This tutorial follows a small binder, a minibinder of 85 residues, as it was reworked against a bacterial protein, the phosphotyrosine protein phosphatase I domain-containing protein. The sequence shown for the target may be one domain of it.

Target: MKVLFVCKANVGRSQVAQVRFEQLSNHESYCAGIGVAEQVAQRPSSKLKDIPNLRAVEYVKTKLGVDLSERDRRQLTPGMIDDMDLAIIIHDKAEWPDYLKEDGKVVFWDIPDTPGMDDEAAGKLWDQVQLRVKELVQEIG

Starting binder: MEVIDPFDEKKSLQQIKEIISNAKASGEKELRLIQRLLLRREDGEYEEVDIPYDIPVNKNKSQEKIDREAEFVAKLLAAIYKRYN

Folding the sequences together gives this model.
């Protein structure tokens, strides 16, 4: 299967999900963010190492043993969804662009973003993402 | 890598449609487009910022889907240009 994990910024939730899914399965997976282009316009680089707050990069390195620092964030496009068997949108449905509609391919995970949280609280949310990924892998085999 | 100046949304749309169609015809699976902006820093100097868009292409993608993808990207490029340039 081809599985796409999507959040807002493609920094935390979608990155954690993609890395963990890849570790737990032989299925192909990708990640993207709804608002990446706008964020890169505000700051000079798409690379994760250049974002203001590296706690997601540190979480993935510490918890999953993967260094994401050189990874580019990817802007979600409708075409990315077309090529997938499953698209997991880990972002508030009230903020979905009009090309996202929940159906048999596009699935919502209600796990909030981390702005305003301390590092411990953010880590617990990303632990929740990992758990949901494990459940998904068990479901699809 | 294709660099797109989003100054004119209609020209960007035509350019993007052609680029995606050519990539599909060539058998490419992914195409990277770059939106290049000049942002003014606090010191008054300009910084060039490259915003990448990874466009999936494949030989089975319909013209309707190519057009939709091109329209989405062109509209987003124009919106970003107007807001940040």
């Amino acid at each position: 299967m081809k599985v796409l994990f999507v959040c807002k910024a493609n920094v935390g939730r979608s990155q954690v999900a993609q890395v963990r899914f890849e570790q737990l399965s032989n299925h192909e997976s990708y990640c993207a963010g709804i608002g990446v282009a706008e964020q890169v316009a505000q700051r000079p680089s798409s690379k994760l190492k250049d974002i203001p707050n590296l706690r997601a990069v540190e979480y993935v390195k510490t918890k999953l043993g993967v260094d994401l620092s050189e990874r580019d964030r990817r802007q979600l496009t409708p075409g990315m969804i077309d090529d997938m068997d499953l698209a997991i949108i880990i972002h508030d449905k009230a903020e979905w662009p009009d090309y996202l509609k929940e159906d048999g391919k596009v699935v919502f995970w209600d796990i909030p973003d981390t702005p305003g949280m301390d590092d411990e609280a953010a880590g617990k949310l990303w632990d929740q993402v990992q758990l949901r990924v494990k459940e998904l892998v068990q479901e699809i085999g | 890598m294709e660099v797109i100046d989003p100054f004119d949304e209609k020209k960007s749309l035509q350019q993007i449609k052609e680029i995606i169609s050519n990539a599909k015809a060539s058998g490419e699976k992914e195409l990277r487009l770059i939106q290049r902006l000049l942002l003014r820093r606090e010191d008054g100097e300009y910084e060039e910022v490259d915003i990448p868009y990874d466009i999936p292409v494949n030989k089975n993608k319909s013209q309707e889907k190519i057009d939709r993808e091109a329209e989405f990207v062109a509209k987003l490029l124009a919106a970003i240009y107007k807001r940040y340039n």

Every structure here was computed, and every reported effect rests on how a structure prediction model judged the interface, not on a measurement.

The site posed a mixed chemical problem. Part of it was small and apolar: the target's Ala37, Val40, Ala41 and Pro44. Around that patch lay charge, with the target's Glu38, Asp72, Asp82 and Asp83 negative and its Arg74 positive. A third region, around the target's Thr77, Pro78, Gly79 and Tyr99, offered both polar and greasy surface. The starting binder met all this with its second and third strands and its second helix. Its Ile51 and Ile80 covered Ala37, its Phe72 lay against Thr77, Pro78 and Tyr99, and its Arg32 and Arg68 paired with Asp72 and Asp82. At each step, replacements were made in the current best design, called the template.

The first step combined p.Leu37Phe, p.Glu47Arg, p.Pro52Asp and p.Glu69Gln. In terms of binding the target, this set was predicted to make the binder inferior to the template, which was kept. Leu37 (strand 2) and Glu47 (strand 3) had only grazed the target, and their successors made no steady contact. On strand 3, Pro52 had packed on the target's Ser46; Asp52 hydrogen-bonded to Ser46 but sat near the target's Asp72, and that like charge may have contributed to the loss. On helix 2, Gln69 kept Glu69's contacts with Thr77 and Gly79. The binder's Tyr53 lost its packing on Ala37 and Gln75.

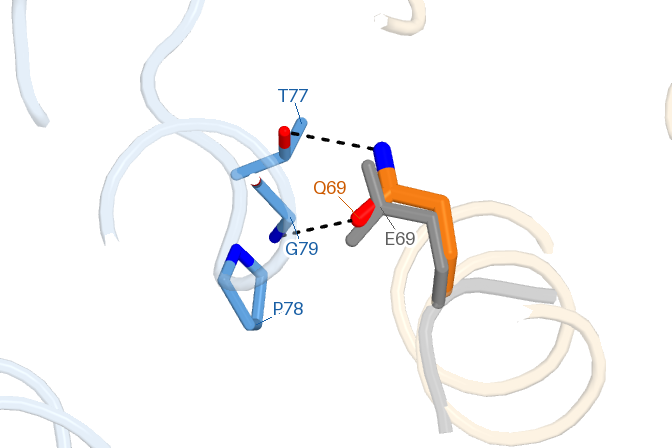
Close-up of p.Glu69Gln, with the old side chain in gray, the new one in orange and the target's Thr77, Pro78 and Gly79 in blue. Dashes in these pictures mark polar contacts in a single prediction; a bond that most other predictions lack is treated as absent in the text.

The next step paired p.Lys65Glu with p.Arg83Phe, both on helix 2. With these in place, predicted binding stayed about level, and the template was kept. Lys65 had packed on the target's Asp82, whereas Glu65 placed a like charge near it. Arg83 had formed a salt bridge with the target's Glu38, and Phe83 found no steady partner. The binder's Lys61 gained a hydrogen bond to the backbone of Gly79, which may have offset some of the loss.

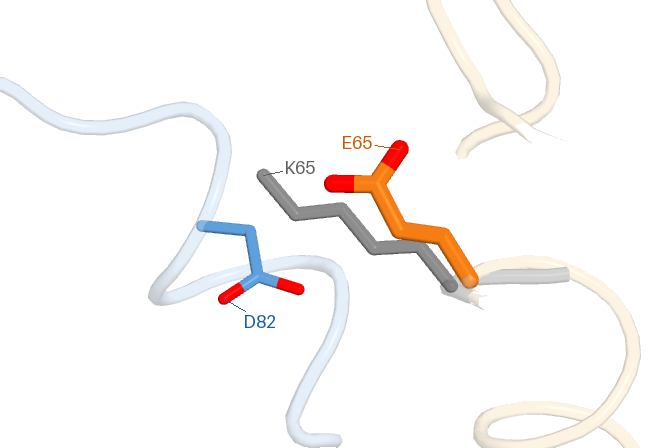
Close-up of p.Lys65Glu beside the target's Asp82.

Then came p.Pro6Glu on strand 1 and p.Tyr84Leu near the end of helix 2. The outcome of the pair was a complex predicted to be more stable, and both replacements entered the template. Residue 6 touched nothing on the target before or after. Tyr84 had packed on the target's Ala41 and Gln42 and hydrogen-bonded to Gln42; Leu84 kept only the packing. Elsewhere, the binder's Arg32 and Arg83 gained packing on Asp72 and Glu38, while Val49 and Tyr53 lost contacts. The contacts do not settle which replacement helped.

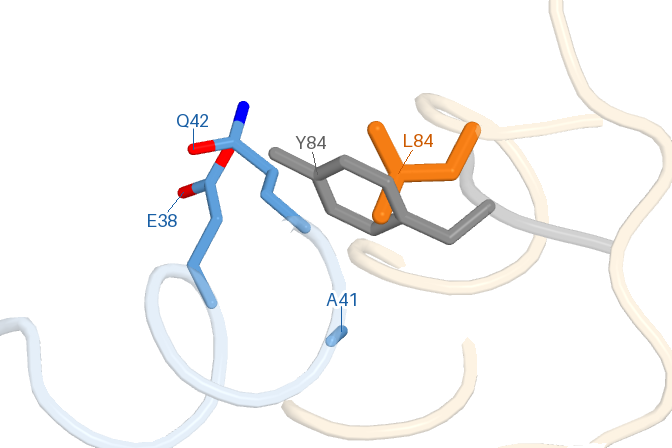
Close-up of p.Tyr84Leu with the target's Glu38, Ala41 and Gln42.

The following step joined p.Arg32Leu and p.Arg41Glu on strand 2, p.Lys61His in a loop and p.Ile80Ala on helix 2. The comment attached to this set: predicted to hurt binding badly. The template stood. In it, Arg32 paired with the target's Asp72, Arg41 hydrogen-bonded to the backbone of Ala41, Lys61 grazed Asp83, and Ile80 packed on Ala37 and Glu38. Leucine cannot answer Asp72's charge, which may be part of the reason, but the model placed the variant too uncertainly for its new contacts to be read.

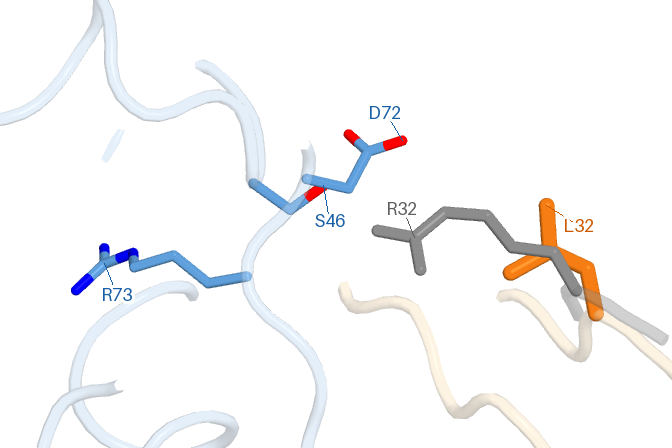
Close-up of p.Arg32Leu with the target's Ser46, Asp72 and Arg73.

Next, p.Gln35Lys on strand 2 was combined with p.Leu84Tyr, which restored the original residue on helix 2. In terms of binding the target, the pair was predicted to make the binder superior to the template, and both were carried forward. Residue 35 made no steady target contact in either form. Leu84 had packed on the target's Ala41 and Gln42, while Tyr84 only brushed Glu38, Ala41 and Gln42. The binder's Leu76 gained packing on Ala37. Since tyrosine and leucine at 84 each arrived in an improved pair, neither can be called the better residue.

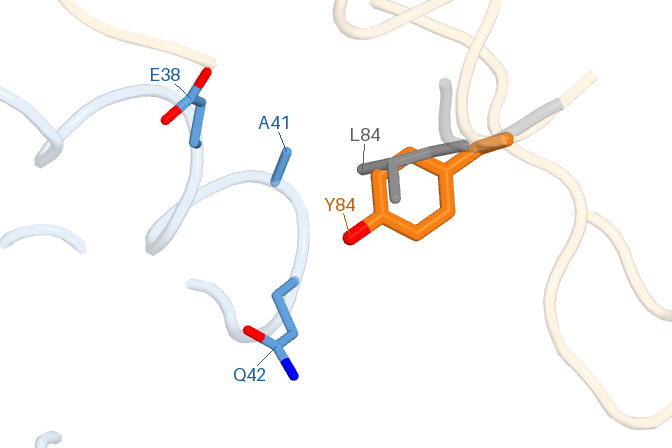
Close-up of p.Leu84Tyr with the target's Glu38, Ala41 and Gln42.

The step after that used p.Tyr53Leu on strand 3 and p.Phe72Arg on helix 2. With both in place, predicted binding fell, and the template was retained. Tyr53 had packed on the target's Ala37 and Gln75; Leu53 kept only Gln75. Phe72 had covered Leu76, Thr77, Pro78 and Tyr99. Arg72 held on to Pro78 and Tyr99 and added a salt bridge with the target's Asp98. That new charge pair evidently did not make up for everything else, perhaps because arginine gave up some of the greasy cover.

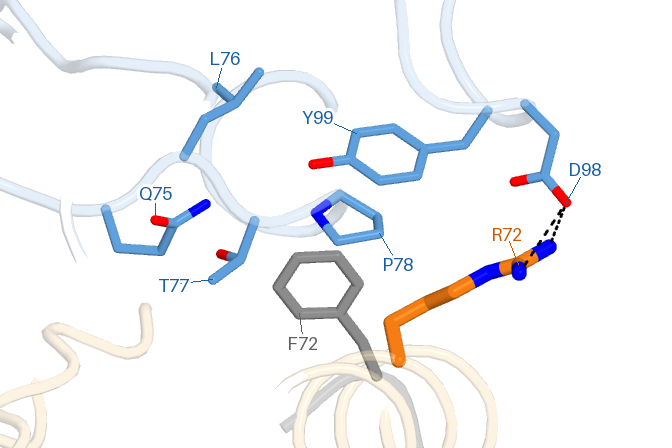
Close-up of p.Phe72Arg with the target's Gln75, Leu76, Thr77, Pro78, Asp98 and Tyr99.

Another set held p.Val49Ala on strand 3, p.Asn58Asp in a loop, and p.Glu69Arg and p.Phe72His on helix 2. Its outcome was a complex predicted to be strongly destabilized, so the template did not change. There, Val49 packed on the target's Val40 and Pro44, Asn58 grazed Asp83, Glu69 hydrogen-bonded to Thr77 and to Gly79's backbone, and Phe72 packed on Leu76 through Pro78 and on Tyr99. Alanine offers less apolar surface than valine, a possible factor. The variant's own pose was too doubtful to interpret.

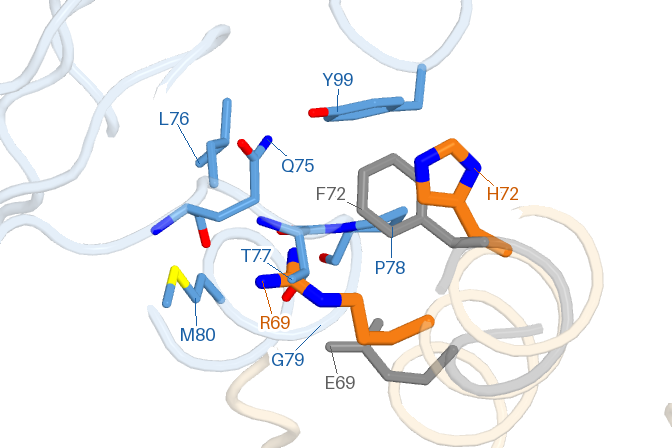
Close-up of p.Phe72His and p.Glu69Arg, laid onto the earlier design's pose, with the target's Gln75, Leu76, Thr77, Pro78, Gly79, Met80 and Tyr99.

There followed p.Arg41Phe on strand 2 with p.Val49Leu, p.Tyr53Ile and p.Pro56Met on strand 3. The comment attached to these: predicted to hurt binding. The template remained. Phe41 lost the hydrogen bond to Ala41's backbone, which its side chain cannot make, and this may have mattered. Leu49 exchanged Val40 and Pro44 for Ala41, and Ile53 kept Gln75 but not Ala37. Pro56 had packed on the target's Gly79 and Met80; Met56 reached Tyr30, Met80, Asp83 and Met84. More contacts at one position did not rescue the set.

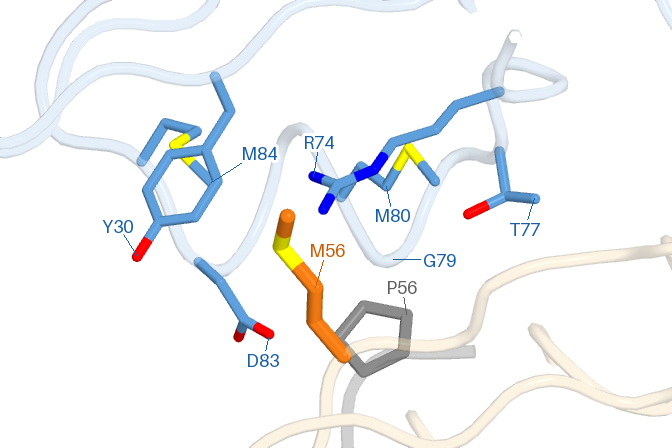
Close-up of p.Pro56Met with the target's Tyr30, Arg74, Thr77, Gly79, Met80, Asp83 and Met84.

The next replacements were p.Asp5Leu on strand 1, p.Ser26Met on helix 1, and p.Leu76Gln and p.Ala78Leu on helix 2. In terms of binding the target, they were predicted to make the binder superior to the template, and all entered it. Only residue 76 touched the target steadily. Leu76 had packed on Ala37 and Gln75; Gln76 kept Gln75 and hydrogen-bonded to Glu38. A polar side chain plausibly suits those polar neighbors, but the other three may have helped in ways the contacts do not show.

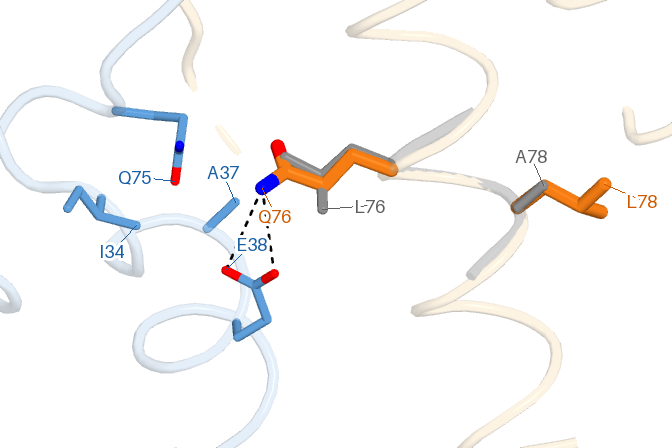
Close-up of p.Leu76Gln and p.Ala78Leu with the target's Ile34, Ala37, Glu38 and Gln75.

Then p.Arg41Trp on strand 2, p.Val49Trp and p.Pro56Trp on strand 3, and p.Phe72Lys on helix 2 were tried together. With them in place, predicted binding dropped sharply, and the template was kept. The residues replaced had touched Ala41's backbone, Val40 and Pro44, Gly79 and Met80, and Thr77, Pro78 and Tyr99, respectively. Tryptophan's bulk may have been hard to fit, although no reliable pose showed where the new side chains went.

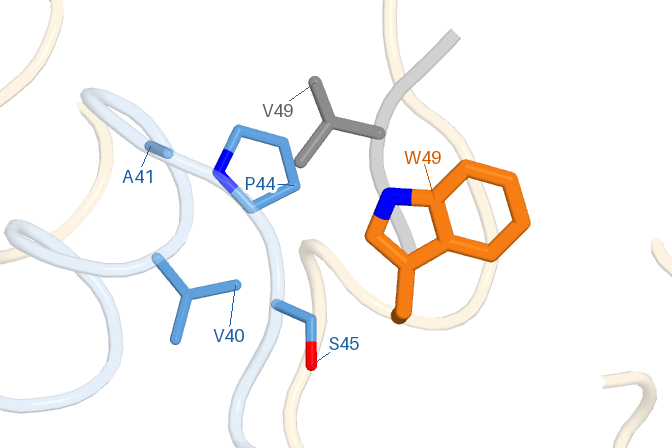
Close-up of p.Val49Trp, laid onto the earlier design's pose, with the target's Val40, Ala41, Pro44 and Ser45.

After this came p.Arg32Tyr on strand 2 and p.Phe72Val, p.Gln76Lys and p.Arg83Gln on helix 2. The outcome was a complex predicted to be greatly destabilized; none was adopted. Arg32 had paired with the target's Asp72, Phe72 had packed on Thr77, Pro78 and Tyr99, Gln76 had engaged Glu38 and Gln75, and Arg83 had only skimmed Glu38. Tyrosine lacks arginine's positive charge, and valine lacks phenylalanine's ring; either could have contributed, but the new placement was unreliable.

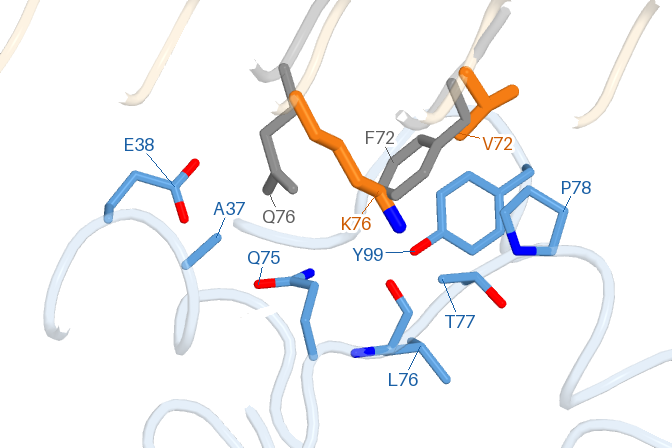
Close-up of p.Phe72Val and p.Gln76Lys, laid onto the earlier design's pose, with the target's Ala37, Glu38, Gln75, Leu76, Thr77, Pro78 and Tyr99.

A further set trimmed p.Leu39Val on strand 2 and p.Ile51Val on strand 3, and altered p.Gln76Glu and p.Arg83Lys on helix 2. The comment attached to it: predicted to hurt binding severely. The template held. Val39 only grazed the target's Ala41, where Leu39 had packed, and Val51 kept Ala37 but lost Ala41. Glu76 lost the hydrogen bond to Glu38, as might be expected of like charges. Lys83 gained a salt bridge with Glu38, and other polar contacts appeared, so the contacts alone do not explain so large a drop.

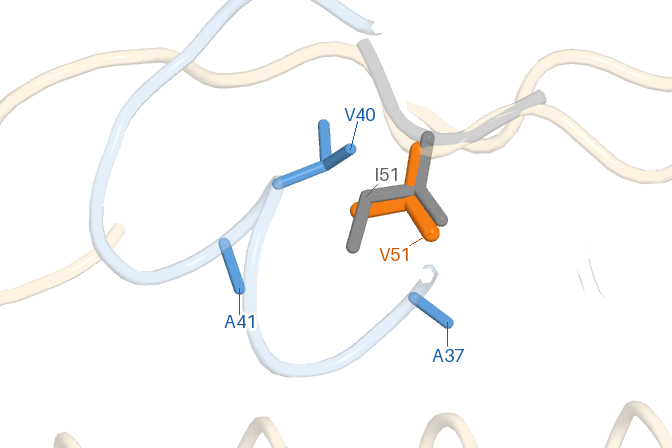
Close-up of p.Ile51Val with the target's Ala37, Val40 and Ala41.

The next pair was p.Arg41Tyr on strand 2 and p.Ile80Arg on helix 2. In terms of binding the target, it was predicted to leave the binder far inferior to the template, which was retained. Arg41 had hydrogen-bonded to Ala41's backbone, and Ile80 had packed on Ala37 and Glu38. Arginine's charge might have suited Glu38, but not the apolar Ala37. Without a dependable pose, that remains a guess.

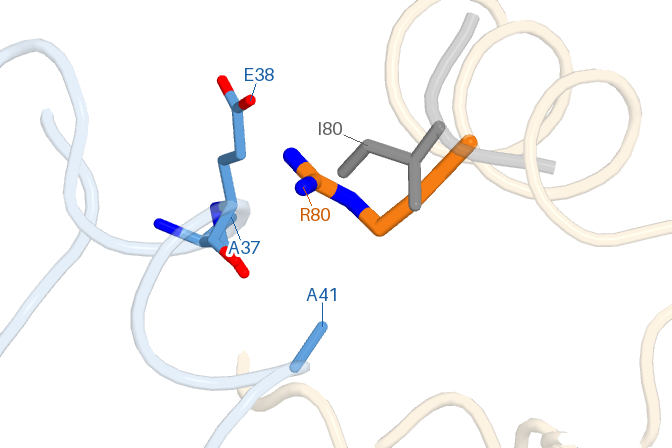
Close-up of p.Ile80Arg with the target's Ala37, Glu38 and Ala41.

Next, p.Leu39Phe on strand 2 met p.Lys61Glu in a loop. With both in place, predicted binding fell steeply, and the template stayed. Phe39 merely grazed the target's Ala41, where Leu39 had packed. Lys61 had skimmed Gly79, while Glu61 came near the target's Asp82, an unfavorable pairing of like charges. The binder's unchanged Arg41 also lost its hydrogen bond to Ala41's backbone.

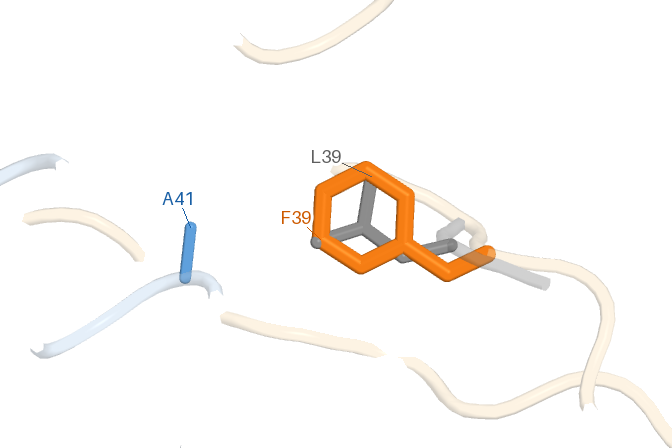
Close-up of p.Leu39Phe with the target's Ala41.

Then p.Phe72Tyr and p.Tyr84Lys, both on helix 2, were tested. The outcome was a complex predicted to be destabilized, and the template was kept. Tyr72 preserved the packing on Thr77, Pro78 and Tyr99 and added a hydrogen bond to Gln75. Lys84 only brushed Ala41 and Gln42, where Tyr84 had packed on Ala41; its charge may suit that apolar neighbor poorly. Contacts by the binder's Arg41, Val49 and Glu69 were also lost.

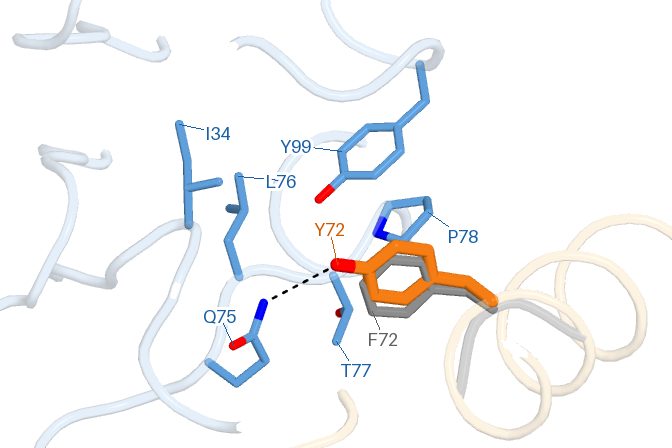
Close-up of p.Phe72Tyr with the target's Ile34, Gln75, Leu76, Thr77, Pro78 and Tyr99.

Another set brought p.Pro52Leu on strand 3 together with p.Lys65Ala, p.Phe72Arg and p.Ile80Tyr on helix 2. The comment attached to it: predicted to hurt binding badly. The template was unchanged. Pro52 had packed on Ser46, Lys65 on Asp82, Phe72 on Thr77, Pro78 and Tyr99, and Ile80 on Ala37 and Glu38. Tyrosine is larger than isoleucine and may have fitted poorly, but the pose was too uncertain to tell.

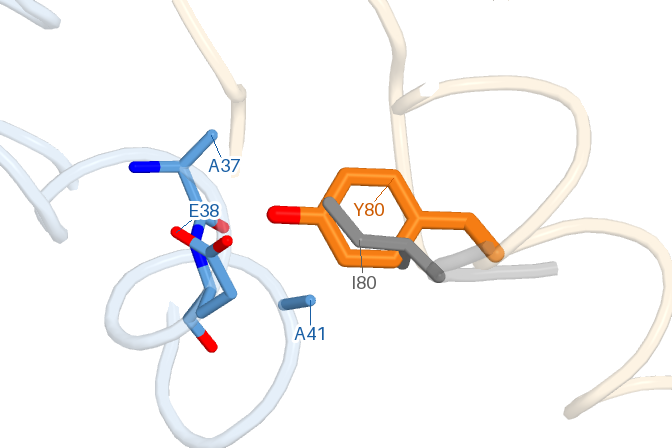
Close-up of p.Ile80Tyr, laid onto the earlier design's pose, with the target's Ala37, Glu38 and Ala41.

One more step placed p.Leu39Arg on strand 2 and p.Arg68Glu, p.Glu69Arg and p.Gln76Glu on helix 2. In terms of binding the target, the set was predicted to make the binder far inferior to the template, which was kept. Arg68 had packed on Pro78 and paired with Asp82; Glu68 would bring a like charge there instead, a likely handicap. Leu39 had packed on Ala41, Glu69 had bonded to Thr77 and Gly79's backbone, and Gln76 had engaged Glu38 and Gln75. The new contacts could not be resolved.

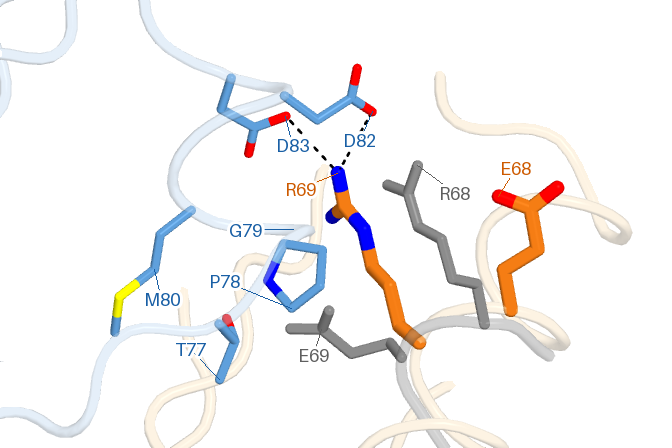
Close-up of p.Glu69Arg and p.Arg68Glu with the target's Thr77, Pro78, Gly79, Met80, Asp82 and Asp83.

The best design overall was therefore the template formed by p.Asp5Leu, p.Ser26Met, p.Leu76Gln and p.Ala78Leu on top of the earlier p.Pro6Glu and p.Gln35Lys, with Tyr84 as at the start. It was predicted to bind far better than the starting binder.

Final binder: MEVILEFDEKKSLQQIKEIISNAKAMGEKELRLIKRLLLRREDGEYEEVDIPYDIPVNKNKSQEKIDREAEFVAKQLLAIYKRYN

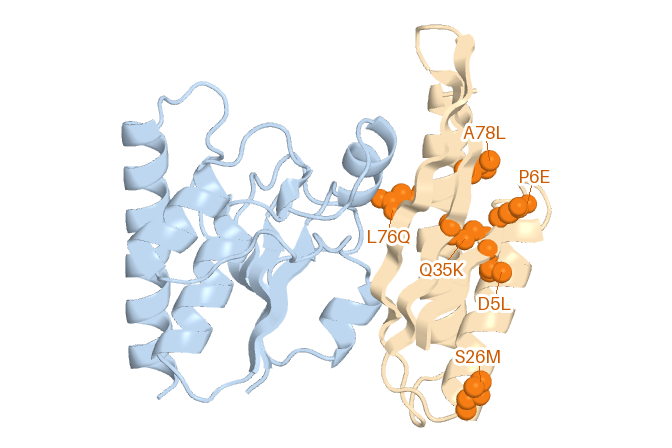
The whole final complex, with the target in pale blue, the binder in pale orange and the side chains that differ from the start as orange spheres.

What does this target want from a binder? The predictions favor apolar side chains of moderate size at 39, 49, 51 and 80, facing Ala37, Val40, Ala41 and Pro44; smaller, bulkier or charged substitutes there appeared only in losing sets. They favor phenylalanine at 72, both aromatic and apolar, since no substitute with only one of those qualities came through. Arginine is favored at 32 and 68, opposite Asp72 and Asp82, and at 41, against Ala41's backbone. Glutamate at 69 suits Thr77 and Gly79, and glutamine at 76 suits Glu38 and Gln75. Proline at 52 and 56 and tyrosine at 53 also outlasted their alternatives, while Glu30 and Asp54, both paired with Arg74, were never tested.

The main things to avoid are charge against the apolar patch and negative charge facing the target's aspartates, though p.Lys65Glu was tolerated in its pair. These lessons keep their doubt, because replacements always came in groups. Nor does contact tell everything: most of the replacements carried forward, at 5, 6, 26, 35 and 78, never steadily touched the target, and why they were predicted to help remains open.